Nanobody variants against the RNA-binding domain of ribonuclease 3

A methionine on a helix, lying beside the valines of a neighbouring sheet, gave this site a greasy centre within a rim of charged side chains. The target was the double-stranded RNA-binding (DRBM) domain of ribonuclease 3 from Anoxybacillus flavithermus. All structures and binding outcomes here came from computational prediction, and none was measured.

Target sequence: DYKSQLQEFVQRDGSGVLEYKILQERGPAHNKEFVSRVSLNGEELGVGVGRSKKEAEQRAAQMALAKLKQ

Starting nanobody (VHH): QVQLVESGGGLVQPGGSLRLSCVASGFDPSEYSSVYEGWFRQAPGKEREGLSLISVKNGDDTSYSDSVKGRFTISRDNAKNTVYLQMNSLKPEDTAVYYCVAVPILYGGGSAYWGQGTQVTVSS

A model of the two together, with the target as the first chain:
């Protein structure tokens, strides 16, 4: 669960506020597409695209985690 | 006009490889706070599936779906405004139309733009 891993990583390094925002939601109800962005203290860390809000957010967290561990 | 043009699809044997390309035009990435590009696919009778995204500003910022992680690699040539998907160890279940996507972001809003798609068929 990338969202949980990202939260734990950020808490380990001190304080910070993670924010997920759905930037786009498109398509019919049974075939939706979501774009999600995750930010840390207002800084964009990653973006994800998925078939649900949860999937898009997990993809965004995956990108953010990879960026922070560089 | 934002345009995305995919190429590189075709017929390949299981275990084989293909490299897809997507050339983006009609917008200037420097006018946006960030731009992400990447790939989706849709197989017959299935929902569209997101595969991979890459940050245009920072090519080390990538993501992959579990279904392709370790087999597919996204990369970008900024001079050519082109994003690539290297697909290795292809399986019949990878058969789909592959779409390029671009997500330019400004002021906390963003929109996805899509290419027309390129067919990939994995069959013996």
């Amino acid at each position: 669960d990338y969202k949980s891993q990202l939260q734990e990583f950020v808490q380990r390094d001190g304080s910070g506020v993670l924010e997920y925002k759905i930037l786009q939601e498109r398509g019919p109800a049974h075939n939706k597409e979501f774009v999600s962005r995750v930010s840390l203290n207002g800084e964009e860390l990653g973006v994800g695209v998925g078939r649900s809000k949860k999937e898009a957010e997990q993809r965004a967290a995956q990108m953010a985690l990879a960026k922070l561990k560089q | 006009q934002v345009q995305l043009v995919e190429s590189g699809g075709g017929l390949v044997q299981p275990g084989g490889s293909l490299r897809l390309s997507c050339v983006a035009s009609g917008f200037d990435p420097s006018e946006y706070s960030s731009v992400y590009e990447g790939w989706f696919r849709q197989a017959p009778g299935k929902e569209r599936e997101g595969l991979s995204l890459i940050s245009v500003k920072n090519g080390d910022d990538t993501s992959y779906s579990d279904s392709v992680k370790g087999r597919f690699t996204i990369s970008r040539d900024n001079a050519k405004n082109t994003v690539y998907l290297q697909m290795n160890s292809l399986k019949p279940e990878d058969t789909a139309v592959y779409y390029c996507v671009a997500v330019p972001i400004l002021y906390g809003g963003g929109s996805a733009y899509w290419g027309q798609g390129t067919q990939v068929t994995v069959s013996s």

Residues are numbered sequentially along each chain, without an antibody numbering scheme. In the starting model, binder Y36 lay against that methionine, target M63, and against target V47 and E44. CDR3 reached target L23, Q24 and R26, while binder R48 and D61 formed salt bridges with target E33 and K67, respectively. Every replacement was made in the binder and judged against the parent, the best design up to that point.

Trial 1. I105V, in CDR3, left predicted binding about the same. Valine rested against target L23 as isoleucine had, so the extra carbon appeared dispensable for this hydrophobic contact. The starting design remained the parent.

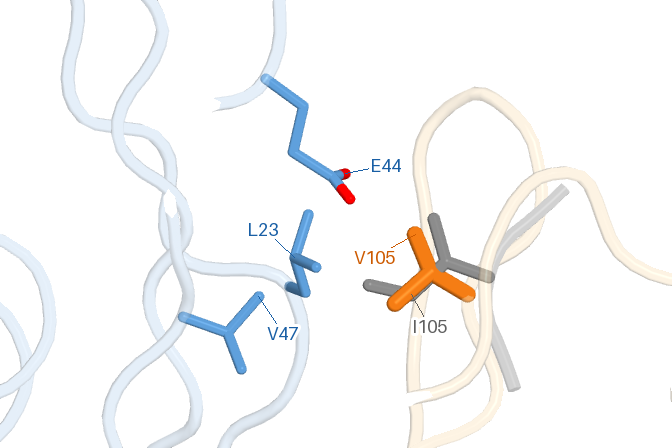
I105V near target L23, E44 and V47, with the old side chain in gray, the new one in orange and target residues in blue. In every panel, a dashed line is a polar contact in that particular model; the description keeps to bonds found in a majority of the models.

Trial 2. A112L, also in CDR3, made predicted binding much weaker. The alanine backbone had hydrogen-bonded to target Q24 and R26, whereas the leucine variant could not be placed reliably. A larger side chain may have kept that backbone from approaching the sheet.

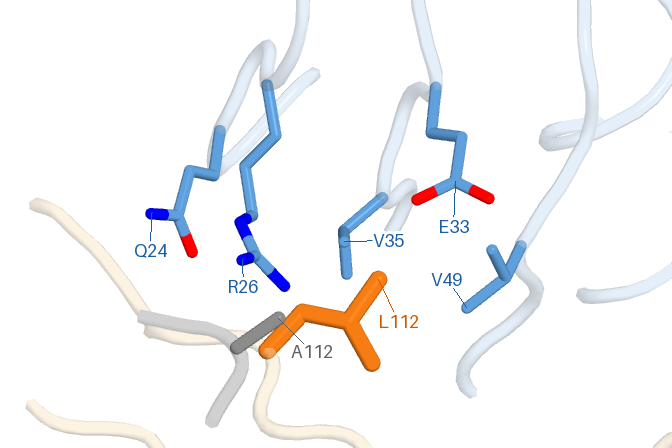
A112L with target Q24, R26, E33, V35 and V49.

Trial 3. The CDR3 replacement G110I had a strongly negative predicted effect. Glycine had only grazed target L23 and Q24, yet with isoleucine no dependable binding arrangement emerged. The loop probably needed glycine's small size or backbone freedom here.

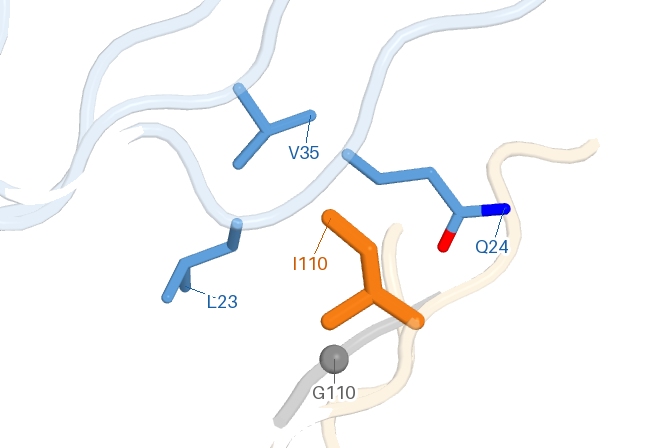
G110I with target L23, Q24 and V35.

Trial 4. With D61E in CDR2, the predicted effect was neutral. Glutamate kept both the packing and the salt bridge with target K67, and binder Y36 added a contact with target G46. The lysine seemed to accept either acid, and the parent kept aspartate.

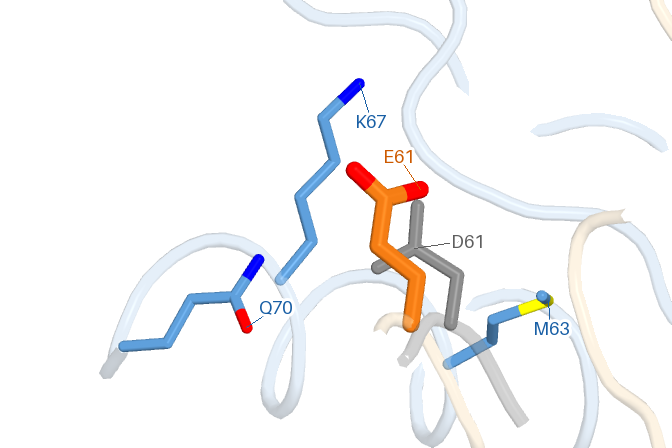
D61E with target M63, K67 and Q70.

Trial 5. Combining D61I in CDR2 with G110N in CDR3 gave far weaker predicted binding. The variant had no credible placement. Isoleucine removed the charge that had paired with target K67, and asparagine added bulk near target L23, so either or both could have been responsible.

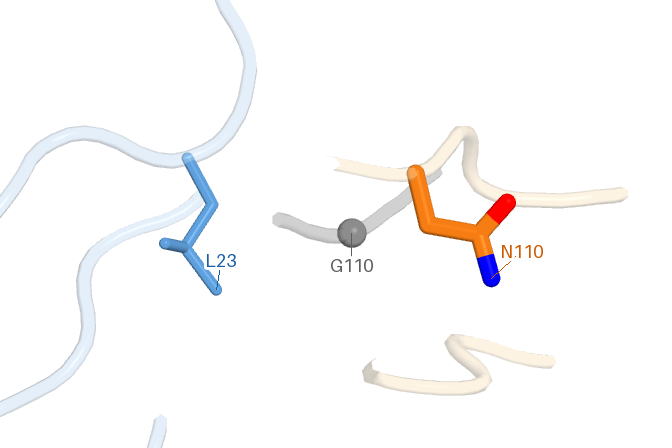
G110N near target L23, with the variant laid onto the parent's pose.

Trial 6. L53T, in CDR2, weakened predicted binding. Leucine had brushed target V47 and M63; threonine settled against M63, and binder F40 gained a contact with target R59. These gains did not explain the decline, although a hydroxyl may have suited the nonpolar patch poorly.

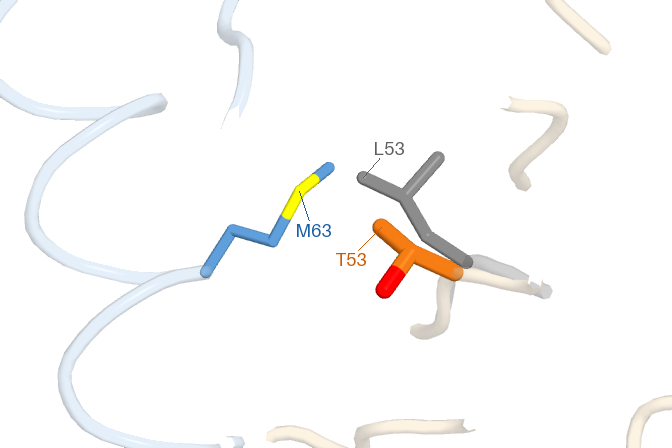
L53T near target M63, with the parent laid onto the variant's pose.

Trial 7. The predicted effect of L53V was negative. Leucine's light contacts with target V47 and M63 gave way to an uncertain pose. Since valine is nonpolar, polarity could not account for both results at this position. Threonine and valine are both short and branched near the backbone, suggesting that leucine's reach or shape mattered.

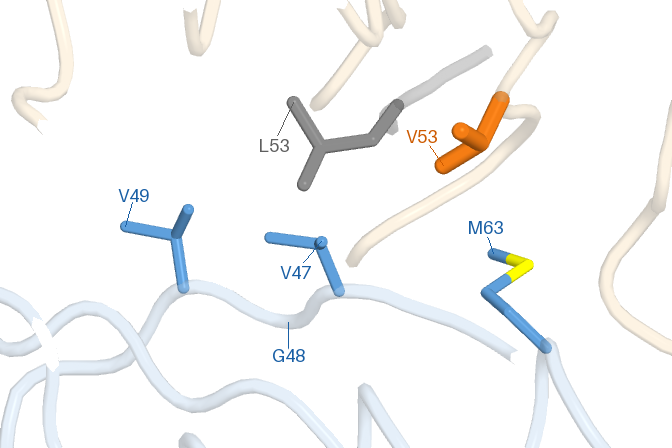
L53V with target V47, G48, V49 and M63.

Trial 8. G108E, in CDR3, made no appreciable difference to predicted binding. Glycine had skimmed target K21, L23 and R37, while glutamate lay along K21 and formed salt bridges with K21 and R37. The cost of ordering and desolvating a long charged side chain may have cancelled the benefit. The parent was unchanged.

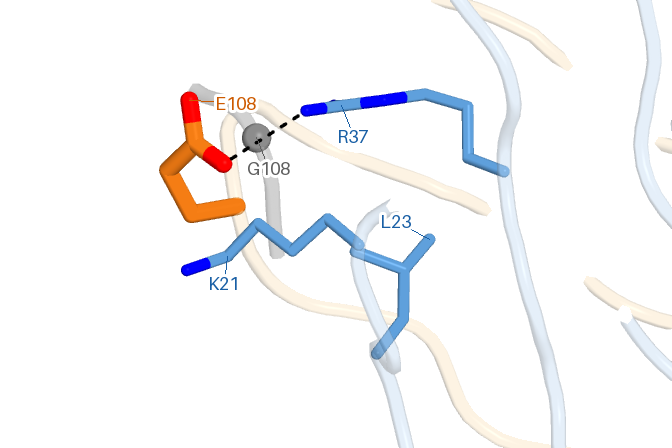
G108E with target K21, L23 and R37.

Trial 9. After I54Y in CDR2, predicted binding was weaker. Isoleucine had made only glancing contact with target M63, and the tyrosine variant could not be positioned with confidence. The contacts offered no clear cause, though the ring might have disturbed the nanobody's own packing.

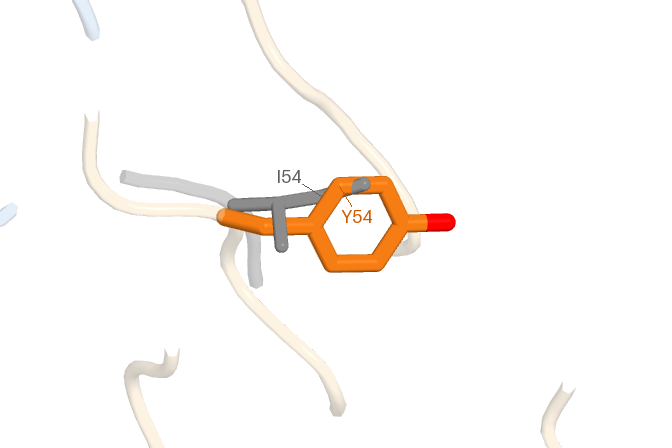
I54Y laid onto the parent's pose, with no target residue close enough to draw.

Trial 10. G108D, in CDR3, strengthened predicted binding. Where glycine had hardly engaged, aspartate leaned on target K21 and formed a salt bridge with target R37, and the backbone of binder Y107 gained a hydrogen bond to R37. Given glutamate's neutral result, charge alone seemed insufficient; the shorter acid may have drawn the loop closer to the arginine. This variant became the parent.

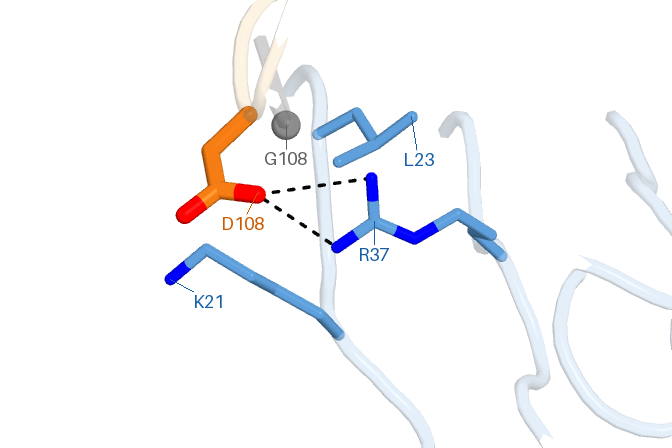
G108D with target K21, L23 and R37.

Trial 11. D108S had a negative predicted effect. Serine stayed against target K21 but lost the salt bridge to target R37, consistent with a role for the short acid. Farther away, binder R48 lost its pairing with target E33, and binder E47 came near the like-charged target E55, which may have added to the cost. Aspartate was retained.

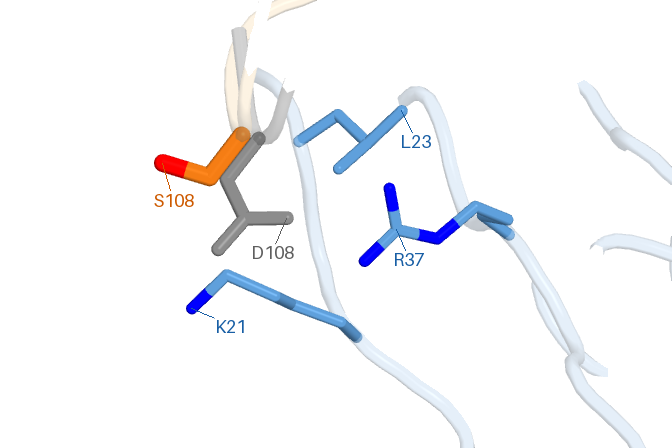
D108S with target K21, L23 and R37.

Trial 12. The CDR1 replacement Y36V led to weaker predicted binding. Valine still met target V47 and M63 but lost tyrosine's hydrogen bond and packing with target E44. Tyrosine appeared to suit this boundary because its ring covered the hydrophobic patch while its hydroxyl could reach the acid.

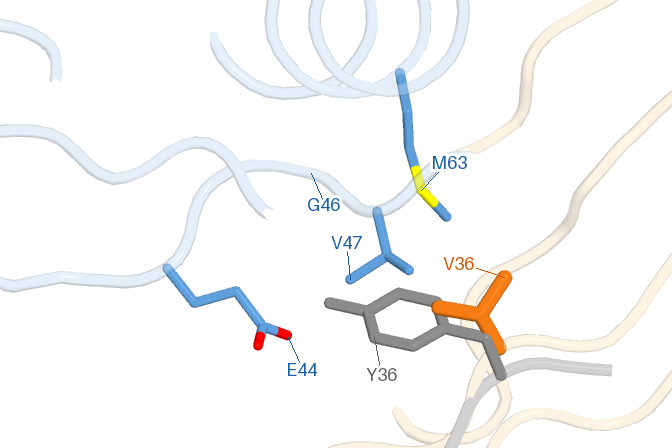
Y36V with target E44, G46, V47 and M63.

Trial 13. Together, S34T in CDR1 and I105E in CDR3 had a large negative predicted effect. In the parent, serine had hydrogen-bonded to target E44 and isoleucine had rested on target L23 and V47; the variant yielded no trustworthy pose. A charge on that nonpolar surface was a plausible cause, but neither replacement was tested alone.

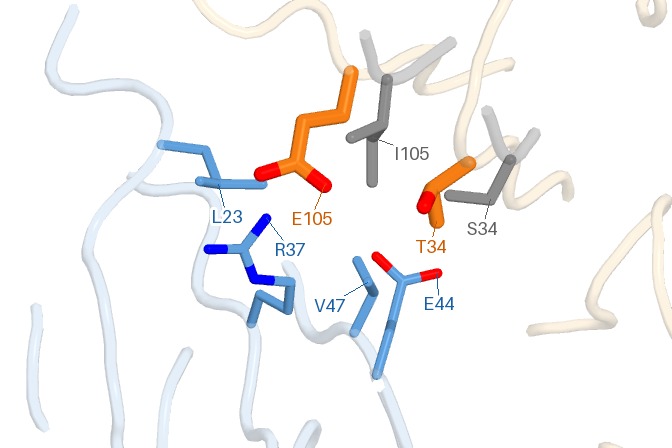
S34T and I105E laid onto the parent's pose, with target L23, R37, E44 and V47.

Trial 14. For G109T, in CDR3, the predicted effect was positive. Glycine had made no consistent contact and threonine only grazed target L23, so direct contacts explained little. Threonine may have restricted the loop to a more useful shape. It was carried forward alongside D108.

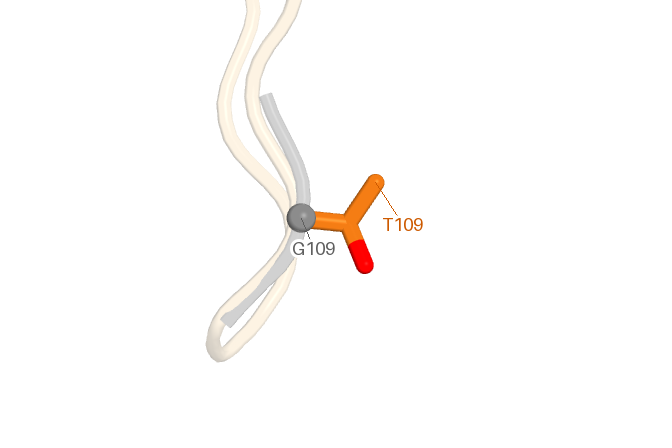
G109T, with no target residue close enough to draw.

Trial 15. The CDR3 pair P104L and I105V made predicted binding much stronger. Neither proline nor leucine at position 104 held a lasting target contact, while V105 kept target L23 and gave up target V47. Binder V103 shifted from target V35 to V47, and binder A112 and F40 gained contacts with target V49 and R59, respectively. This pattern suggested that the loop had reseated. I105V alone had been neutral in an earlier parent, which hinted at a role for proline's removal, but P104L was never isolated. Both replacements entered the parent.

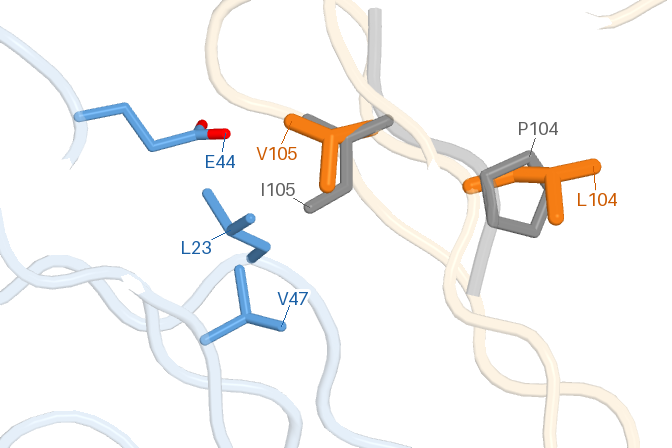
P104L and I105V with target L23, E44 and V47.

Trial 16. V103I, in CDR3, left predicted binding essentially level. Isoleucine kept target V47 and also reached target V49, but binder Y36 lost its packing with target E44, as did binder W114 with target E33. The changes may have offset one another, and the parent kept valine.

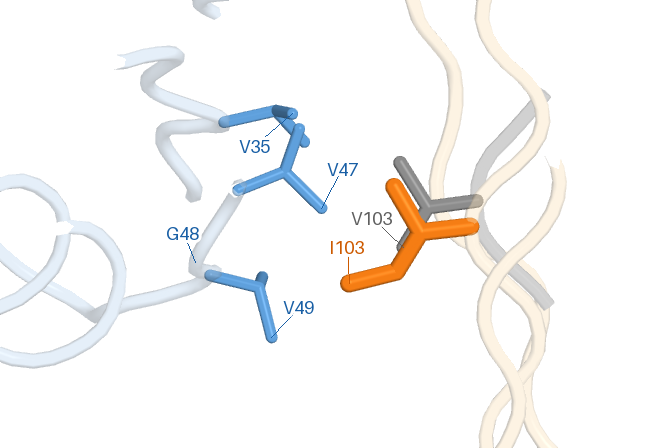
V103I with target V35, V47, G48 and V49.

Trial 17. With Y36I in CDR1, predicted binding was far weaker. Like valine, isoleucine retained target V47 and M63 but lost target E44, again suggesting that hydrophobic contact alone fell short. Binder R48 also approached the like-charged target R51, and binder A112 lost target V49. New contacts from binder S63 to target Q62 and binder V103 to target V35 evidently did not compensate.

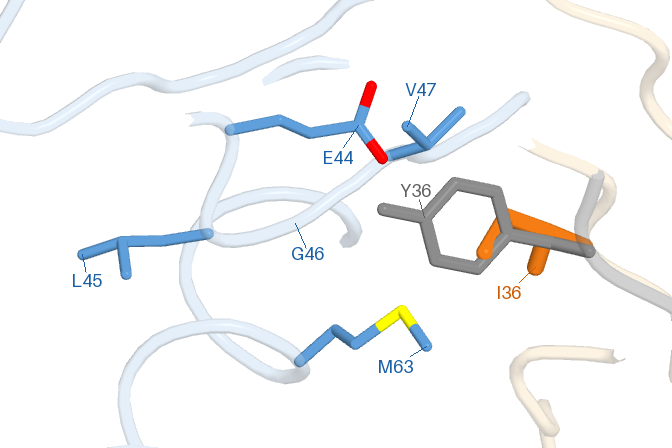
Y36I with target E44, L45, G46, V47 and M63.

The best design overall came from trial 15 and carried P104L, I105V, G108D and G109T. Its predicted binding was far stronger than that of the starting design, and its interface was modelled with confidence.

Final sequence: QVQLVESGGGLVQPGGSLRLSCVASGFDPSEYSSVYEGWFRQAPGKEREGLSLISVKNGDDTSYSDSVKGRFTISRDNAKNTVYLQMNSLKPEDTAVYYCVAVLVLYDTGSAYWGQGTQVTVSS

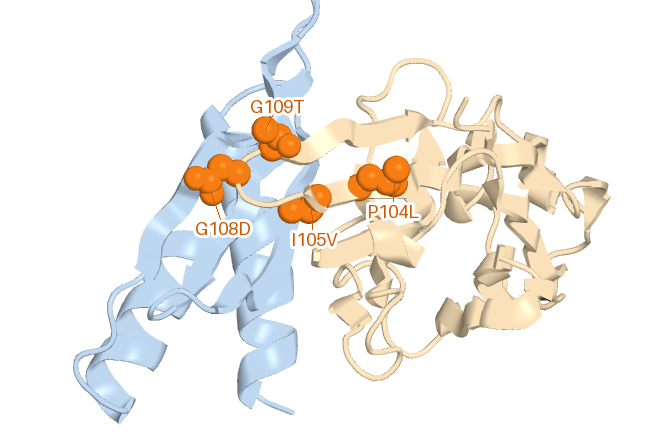
The whole final complex, with the target in pale blue, the binder in pale orange and side chains that differ from the start as orange spheres.

The predictions favored a binder that covered the hydrophobic centre and met the rim with polar groups of suitable length. Over target V47 and M63, that meant leucine at binder position 53 and tyrosine at 36, which joined binder S34 in hydrogen-bonding to target E44. Valine or isoleucine served at binder positions 103 and 105, facing target V47 and L23. On the rim, aspartate did best at binder 108, beside target K21 and R37, while either acid at binder 61 suited target K67. Framework R48 and W114 engaged target E33 but were never varied.

Within CDR3, the favored loop combined L104 with V105, carried threonine at 109, and kept the small G110 and A112, whose backbones hydrogen-bonded to target L23 and to target Q24 and R26, respectively. The predictions argued against bulk at binder 110 or 112, valine or isoleucine at 36, short branched residues at 53, and tyrosine at 54. Charge at binder 105 and loss of the acid at 61 also looked unfavorable, though each was seen only alongside another replacement.